# Substitutions in a nanobody designed against ribonuclease VapC

The starting design was a 117-residue nanobody, modelled against a largely helical surface of the ribonuclease VapC from a Flavobacteriales bacterium. All structures and binding effects described here were predicted by computation, not measured experimentally.

Target sequence: MSGESLVLDTNVALFLLRGDRSAADAIAGQRVVISFITYMELLSKPGMSRAETKAVTAFVNEWPMIELDARIMEEAIRLRKTYRLKIPDAIVAATALTQQIPLLTADGDFERIKDEVAVLMYEV

Starting nanobody: QVQLVESGGGLVQPGGSLRLSCAASRSTIRYWDVGWYRQAPGKERESVASHFYGQPPEYADSVKGRFTISRDNAKNTVYLQMNSLKPEDTAVYYCTTKGLLTPRESWGQGTQVTVSS

Here is the predicted structure of the unmutated complex.
């Protein structure tokens, strides 16, 4: 198999959808997965037309989604307490941690967890 | 802002074939809707082929079975394969794209296709 796996946060997924070439280059040759919370955030974005919803649905179905389970939940609780993350960020971080794969993100709040999770910062 | 450049047009005899290319730069169009329009002299632009992301291609009735839209994501390029060309296919062909959550379509400069004996 070529490439390593990456977890994307919601913002990076949005940059890809908007055609950002740097985001596309960052995932080139990589397997991408998304967390359950990223799935929810993308599909619940207010103001999407029917066509936009179909496109976002096709996008999220292109990638494996990691469901929220007890292991991810326990790690999200711990990471939130330890690093003062918001709940959605803690779930994303816990997903990356339990899957043992890097998180690609534009959110500087994830700098806090670099001791436990390989965090790849995408510059906007 | 995405930039689109069409190529591959030219003069061809009836029954011939051409492949148009539309190279996109400054943005990846992998997850975008794409299409081809054409405009003959003195006529309005008309849709020829479209490919909405995640859906099958659609075609104008006048070109079904003869034209095929496709993409190459690695080259960030859209194609229009045109077979069994007829004089009424003579037009300037334009590539279009529309990204998710963008307010309007982007258009290329166009490429001339002329079908005549």
């Amino acid at each position: 198999m070529s490439g390593e796996s990456l977890v994307l946060d919601t913002n990076v997924a949005l940059f890809l959808l908007r055609g950002d070439r740097s985001a596309a280059d960052a995932i080139a040759g990589q397997r991408v997965v998304i967390s359950f919370i990223t799935y929810m955030e993308l599909l619940s974005k207010p103001g999407m037309s029917r066509a936009e919803t179909k496109a976002v649905t096709a996008f999220v179905n292109e990638w494996p989604m990691i469901e929220l389970d007890a292991r991810i939940m326990e790690e999200a609780i711990r990471l939130r307490k330890t690093y003062r993350l918001k709940i959605p960020d803690a779930i994303v971080a816990a997903t990356a941690l339990t899957q043992q794969i890097p998180l690609l993100t534009a959110d500087g709040d994830f700098e806090r967890i670099k001791d436990e999770v390989a965090v790849l910062m995408y510059e906007v | 802002q995405v930039q689109l450049v069409e190529s591959g047009g030219g003069l061809v005899q009836p029954g011939g074939s051409l492949r148009l290319s539309c190279a996109a730069s400054r943005s990846t169009i992998r997850y975008w809707d794409v299409g081809w329009y054409r405009q003959a002299p003195g006529k309005e632009r008309e849709s020829v082929a479209s490919h909405f992301y995640g859906q099958p291609p659609e075609y104008a009735d006048s070109v079904k079975g003869r034209f095929t839209i496709s993409r190459d994501n690695a080259k960030n390029t859209v194609y229009l394969q045109m077979n069994s060309l007829k004089p009424e296919d003579t037009a300037v062909y334009y590539c279009t794209t529309k990204g998710l959550l963008t307010p309007r379509e982007s258009w290329g400069q166009g490429t001339q296709v002329t079908v005549s004996s």

Residues are numbered sequentially along each chain, without an antibody numbering scheme. In the binder's CDR1, Thr28 formed a main-chain hydrogen bond with target Gly19, Arg30 made a salt bridge with target Glu62, and Tyr31 rested on target Leu16, Leu17 and Phe59. Binder Trp32 hydrogen-bonded to the backbone of target Leu17 and lay against Arg18 and Gly19. In CDR2, Tyr53 covered target Ala55, Ala58 and Phe59 and hydrogen-bonded to Glu62, while Leu100 of CDR3 met target Leu17, Glu52 and Ala55.

Each mutant was built from, and compared with, the best design so far, termed the baseline.

## 1. Lysine at position 101

With lysine in place of Leu101, the binder was predicted to hold the target far more loosely than the baseline did. This CDR3 leucine had only grazed target Arg18 and Glu52, yet the mutant had no reliable binding pose. A positive charge near Arg18 may have been unfavorable, but such light contacts do not explain so large a loss.

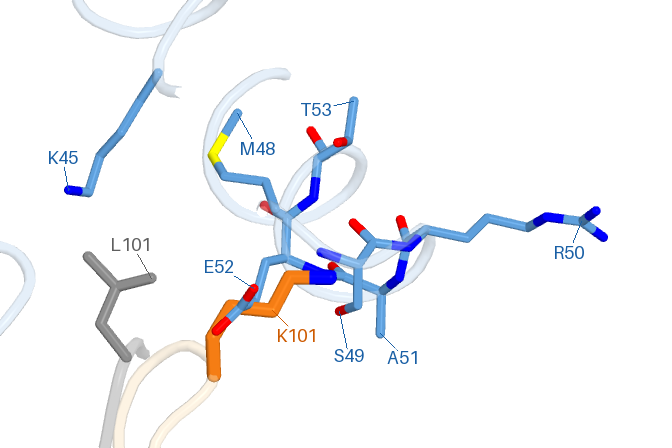
Lysine in place of binder Leu101, overlaid on the earlier pose near target Lys45, Met48 and Glu52, with the old side chain gray, the new one orange and target residues blue. In every panel, a dashed line is a polar contact in that particular model; the text follows the consensus of the predictions, so the two can differ.

## 2. Methionine at position 31

Carrying methionine in place of Tyr31, the nanobody was probably a much weaker binder than the baseline. The tyrosine had occupied the hydrophobic patch of target Leu16, Leu17 and Phe59, and without it no convincing complex emerged. Methionine is nonpolar but flexible, and presumably could not reproduce the ring's flat surface.

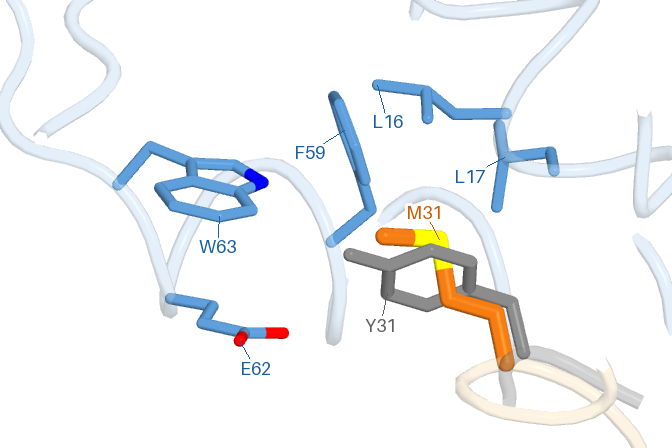
Methionine in place of binder Tyr31, with target Leu16, Leu17 and Phe59.

## 3. Positions 26, 27 and 53

Tyrosine in place of Arg26, asparagine in place of Ser27 and lysine in place of Tyr53 together severely impaired predicted binding. The first two positions had only brushed the target around Arg21, whereas Tyr53 had supplied both packing and a hydrogen bond. Its loss was a plausible cause of the uncertain pose, although the three effects could not be separated.

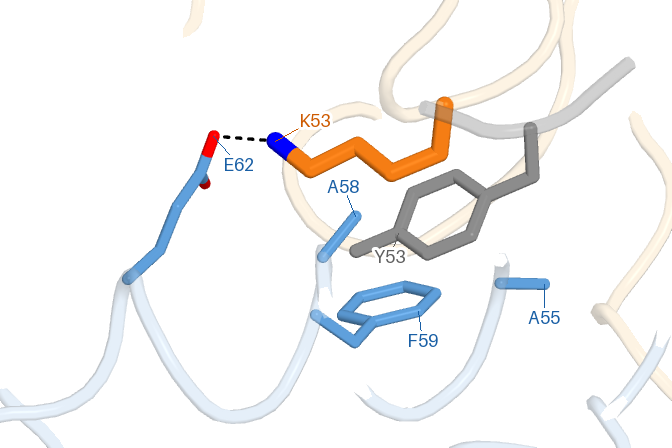
Lysine in place of binder Tyr53, with target Ala55, Ala58, Phe59 and Glu62.

## 4. Threonine at position 31

In silico, the affinity of the mutant with threonine in place of Tyr31 fell far below the baseline's. It could not be placed on the target with confidence. Short and partly polar, threonine was probably unable to cover target Leu16, Leu17 and Phe59.

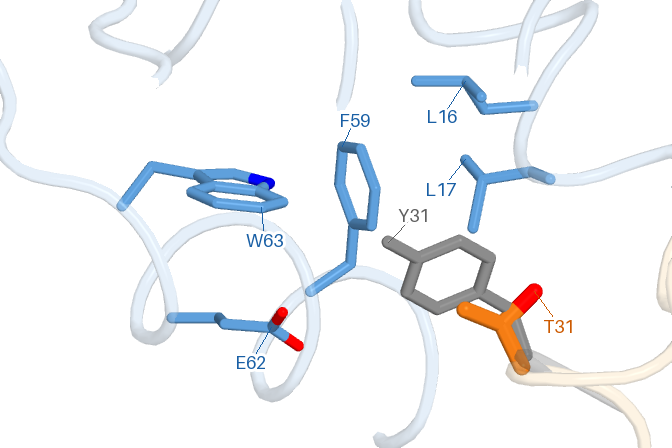
Threonine in place of binder Tyr31, overlaid on the earlier pose beside target Leu16, Leu17 and Phe59.

## 5. Positions 26, 53 and 101

With glycine in place of Arg26, aspartate in place of Tyr53 and methionine in place of Leu101, the modelled hold on the target was far looser than the baseline's. No dependable pose remained. Aspartate removed a ring and would have brought negative charge near target Glu62, though the two peripheral substitutions may also have contributed.

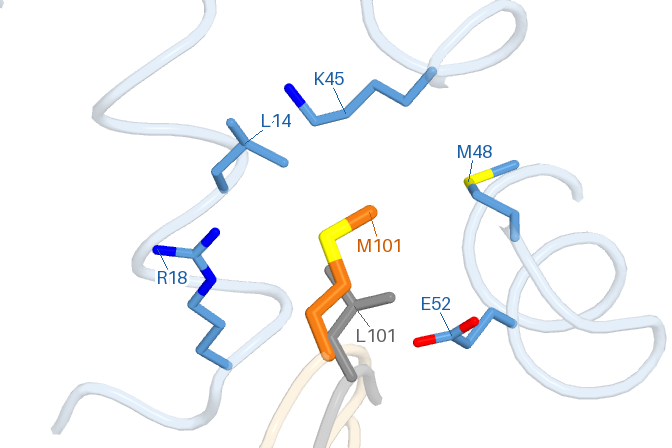
Methionine in place of binder Leu101, with target Leu14, Arg18, Met48 and Glu52.

## 6. Isoleucine at position 31

With isoleucine in place of Tyr31, the design was expected to be a much weaker binder than the baseline. Its placement was again unresolved. Isoleucine is strongly hydrophobic, so the patch around target Phe59 apparently required a particular shape or reach as well as nonpolar character.

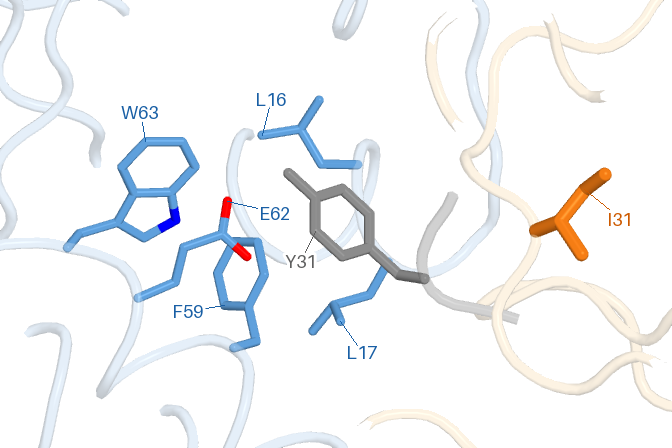
Isoleucine in place of binder Tyr31, overlaid on the earlier pose near target Leu16, Leu17 and Phe59.

## 7. Glycine at position 31

Introduced into the baseline, glycine in place of Tyr31 greatly impaired computed binding. The mutant adopted no trustworthy pose. Removing the side chain left nothing to meet target Leu16, Leu17 and Phe59, and may also have made CDR1 more mobile.

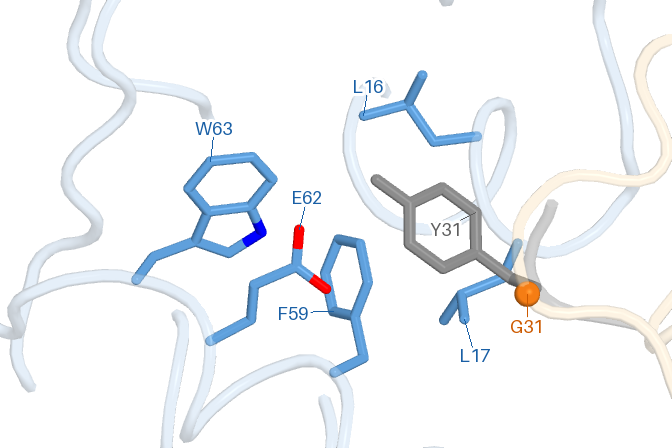
Glycine in place of binder Tyr31, overlaid on the earlier pose with target Leu16, Leu17 and Phe59.

## 8. Asparagine at position 53

For asparagine in place of Tyr53, predicted affinity declined steeply relative to the baseline. This substitution alone sufficed to leave the complex ill-defined. Asparagine can donate hydrogen bonds, but was probably too short to span target Ala55, Ala58 and Phe59 and still reach Glu62.

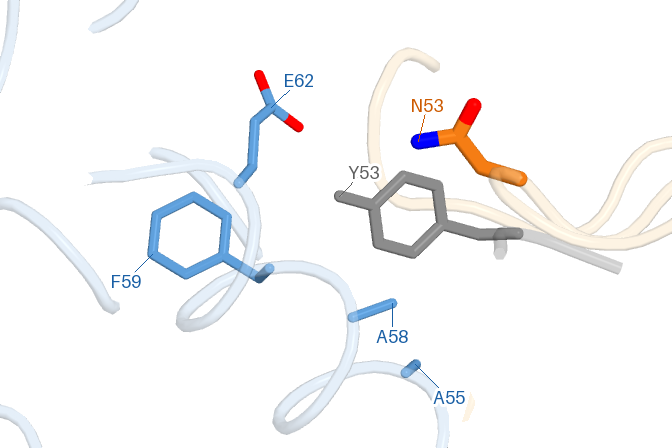
Asparagine in place of binder Tyr53, overlaid on the earlier pose by target Ala58, Phe59 and Glu62.

## 9. Arginine at position 53

After arginine was put in place of Tyr53, the binder gripped the target far more loosely than the baseline in the prediction. Arginine could in principle have paired with target Glu62, but no credible pose was obtained. Length and complementary charge seemed not to compensate for the ring's contact with the target helix.

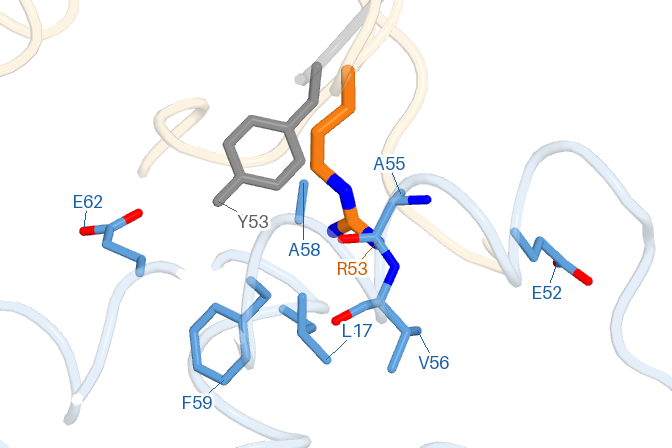
Arginine in place of binder Tyr53, overlaid on the earlier pose with target Ala55, Phe59 and Glu62.

## 10. Phenylalanine at position 31

Carrying phenylalanine in place of Tyr31, the nanobody was probably a stronger binder than the baseline. The ring stayed on target Leu16 and Phe59 and exchanged contact with Leu17 for contact with Trp63. Removing the hydroxyl likely suited this nonpolar site while preserving the aromatic shape that the earlier replacements lacked. This mutant became the baseline.

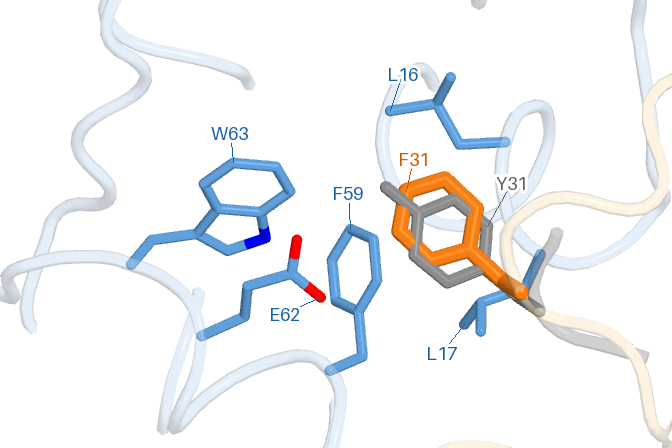
Phenylalanine in place of binder Tyr31, with target Leu16, Phe59 and Trp63.

## 11. Positions 26, 31 and 53

Methionine in place of Arg26, methionine in place of Phe31 and asparagine in place of Tyr53 jointly caused a large drop in modelled binding. Both rings flanking target Phe59 were gone, and the pose was indeterminate. This agreed with the single mutants at positions 31 and 53 and revealed little about position 26.

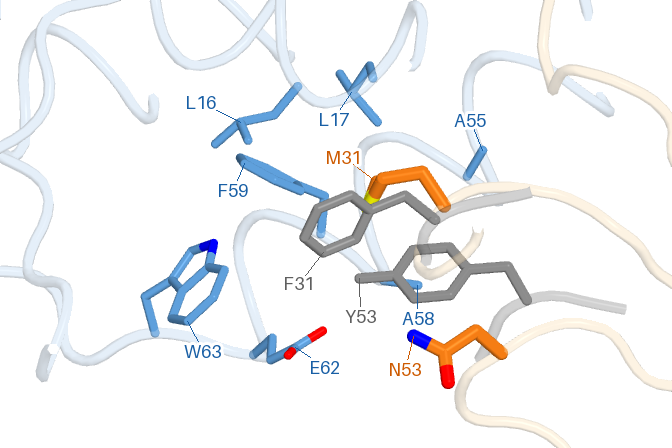
Methionine in place of binder Phe31 and asparagine in place of Tyr53, overlaid on the earlier pose around target Phe59, Glu62 and Trp63.

## 12. Leucine at position 31

With leucine in place of Phe31, computed affinity sank well below the baseline's. No secure pose replaced the ring's contacts with target Leu16, Phe59 and Trp63. Together with methionine and isoleucine, leucine suggested that aliphatic bulk could not stand in for an aromatic ring here.

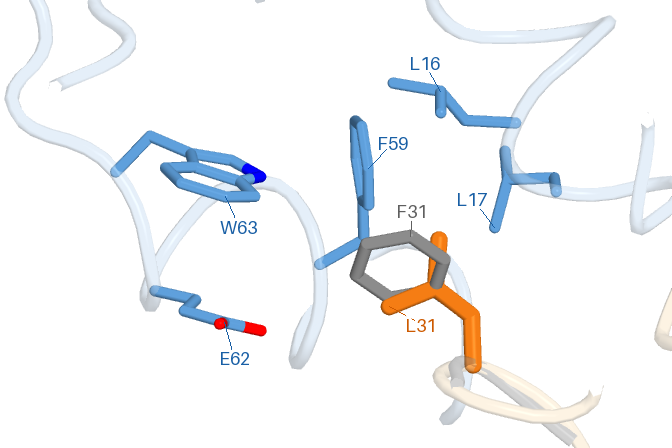
Leucine in place of binder Phe31, with target Leu16, Phe59 and Trp63.

## 13. Aspartate at position 27

With aspartate in place of Ser27, the binder was predicted to hold on more loosely than the baseline. Both side chains lay against target Gly19, so the contacts did not explain the decline. The new carboxylate gained no salt bridge with the nearby target arginines.

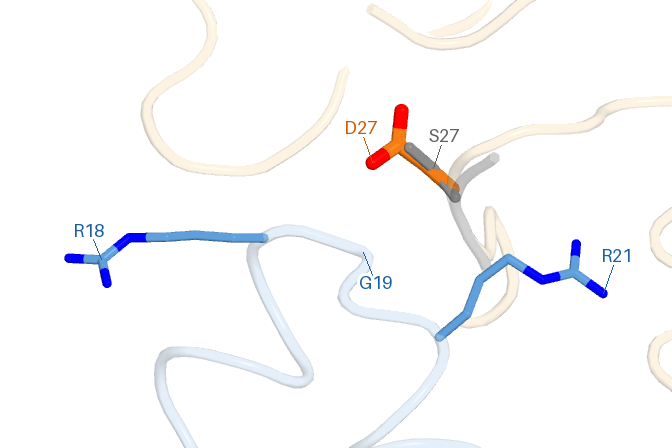
Aspartate in place of binder Ser27, with target Arg18, Gly19 and Arg21.

## 14. Positions 28, 53 and 55

Bearing phenylalanine in place of Thr28, leucine in place of Tyr53 and serine in place of Gln55, the design was likely a far weaker binder than the baseline. Its position on the target was uncertain. Phenylalanine may have crowded target Gly19 and Ala24, and leucine could not hydrogen-bond to Glu62, while Gln55 had merely skimmed target Lys54. No single cause was isolated.

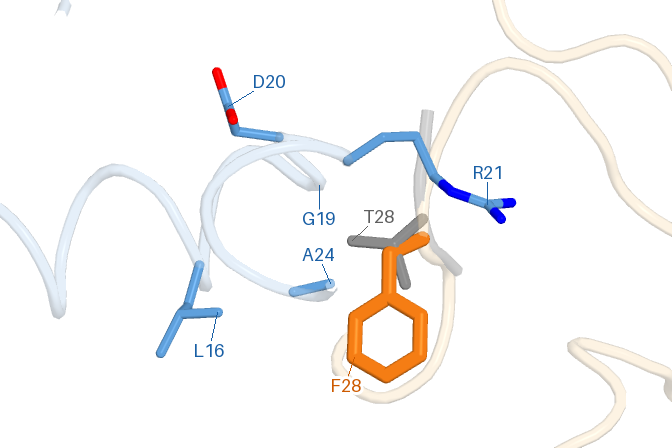
Phenylalanine in place of binder Thr28, with target Gly19, Arg21 and Ala24.

## 15. Serine at position 28

Swapped into the baseline, serine in place of Thr28 boosted predicted binding. The main-chain hydrogen bond and packing with target Gly19 persisted, while contact with Ala24 disappeared. No new contact accounted for the gain, though the smaller side chain may have fitted more easily against the target loop. Ser28 was carried forward.

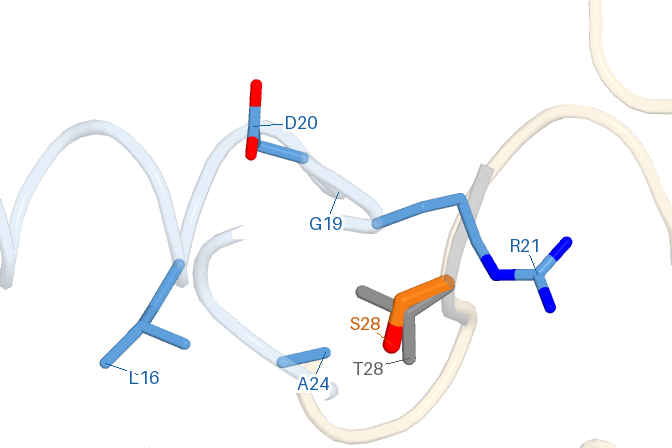
Serine in place of binder Thr28, with target Gly19 and Ala24.

## 16. Positions 32, 99 and 100

In silico, with serine in place of Trp32, proline in place of Gly99 and valine in place of Leu100, affinity improved greatly over the baseline. Ser32 made no lasting target contact, but Pro99 took over the tryptophan's packing against target Arg18 and Gly19, where glycine had made no persistent contact. Val100 formed a main-chain hydrogen bond with target Leu17, whose backbone had previously bonded to Trp32, and touched Leu17 and Ala55 rather than Leu17 and Glu52.

Elsewhere, binder Ser25 gained a backbone hydrogen bond to target Arg21, binder Asn76 settled against that arginine, and Tyr53 regained contact with target Ala55. Binder Leu101 moved off target Arg18. Removing the bulky indole may have let a stiffer CDR3 approach more closely, but the credit belonged to the set, and all three substitutions entered the baseline.

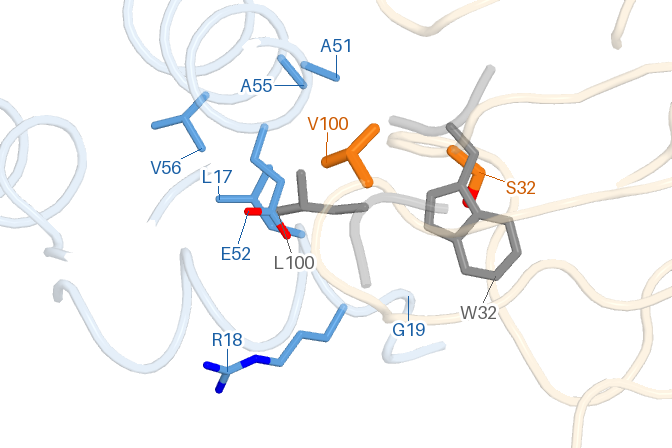
Valine in place of binder Leu100 and serine in place of Trp32, with target Leu17, Arg18, Gly19 and Ala55.

## 17. Serine at position 99

After serine was put in place of Pro99, the predicted hold was much looser than the baseline's. Serine hydrogen-bonded to the backbone of target Arg18 but lost contact with Gly19. Binder Gln55 gained a hydrogen bond to target Lys54, and Val100 and Leu101 picked up target Glu52 and Arg18, respectively. However, binder Ser25 lost its bond to target Arg21, Phe31 left target Leu17, and Leu101 left target Val56. Proline's rigidity apparently organized the wider interface, outweighing the added hydrogen bonds.

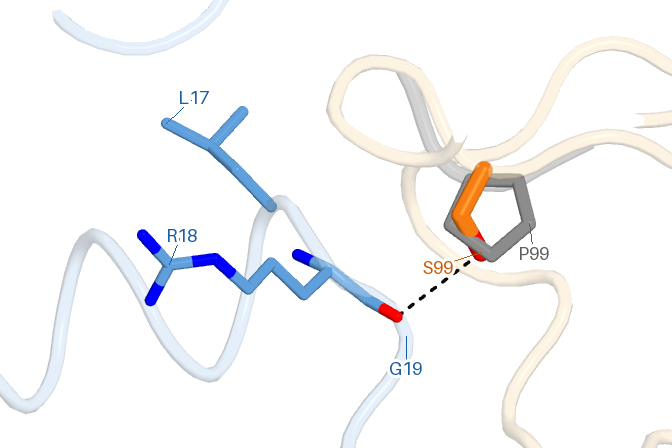
Serine in place of binder Pro99, with target Leu17, Arg18 and Gly19.

## 18. Alanine at position 54

Carrying alanine in place of Gly54, the nanobody was probably no different a binder from the baseline. Either residue only grazed target Ala58, so the methyl group appeared to be tolerated without adding useful packing. Glycine was retained.

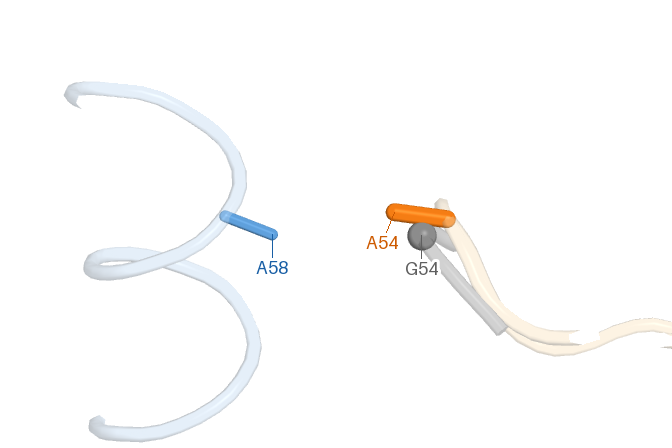
Alanine in place of binder Gly54, beside target Ala58.

## The final design and the target's preferences

The best design was mutant 16, which combined Ser28, Phe31, Ser32, Pro99 and Val100. It had a confidently modelled interface and was predicted to bind far better than the starting nanobody.

Final sequence: QVQLVESGGGLVQPGGSLRLSCAASRSSIRFSDVGWYRQAPGKERESVASHFYGQPPEYADSVKGRFTISRDNAKNTVYLQMNSLKPEDTAVYYCTTKPVLTPRESWGQGTQVTVSS

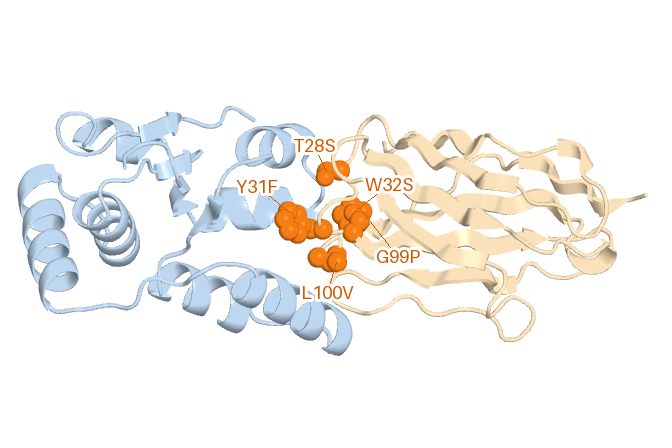
The final complex, with the target pale blue, the binder pale orange and the side chains that differ from the start as orange spheres.

The predictions favored two aromatic anchors around target Phe59. Binder position 31 needed a ring, preferably phenylalanine, which finally contacted target Leu16, Leu17, Ile27, Phe59 and Trp63. Position 53 favored tyrosine, combining helix packing with a hydrogen bond to target Glu62, although no other aromatic residue was tried there. The salt bridge from binder Arg30 to the same glutamate remained, but its contribution was untested.

Along the target's Leu17 to Arg21 segment, the predictions favored compact side chains and backbone pairing: Ser28 bonded to Gly19, Pro99 lay against Arg18 and Gly19, and Val100 and Leu101 both bonded to the Leu17 main chain. Ser32 and Val100 were supported only in combination with Pro99. The substitutions to avoid, on these computations, were nonaromatic residues at binder positions 31 and 53, serine in place of Pro99, aspartate at 27 and lysine at 101.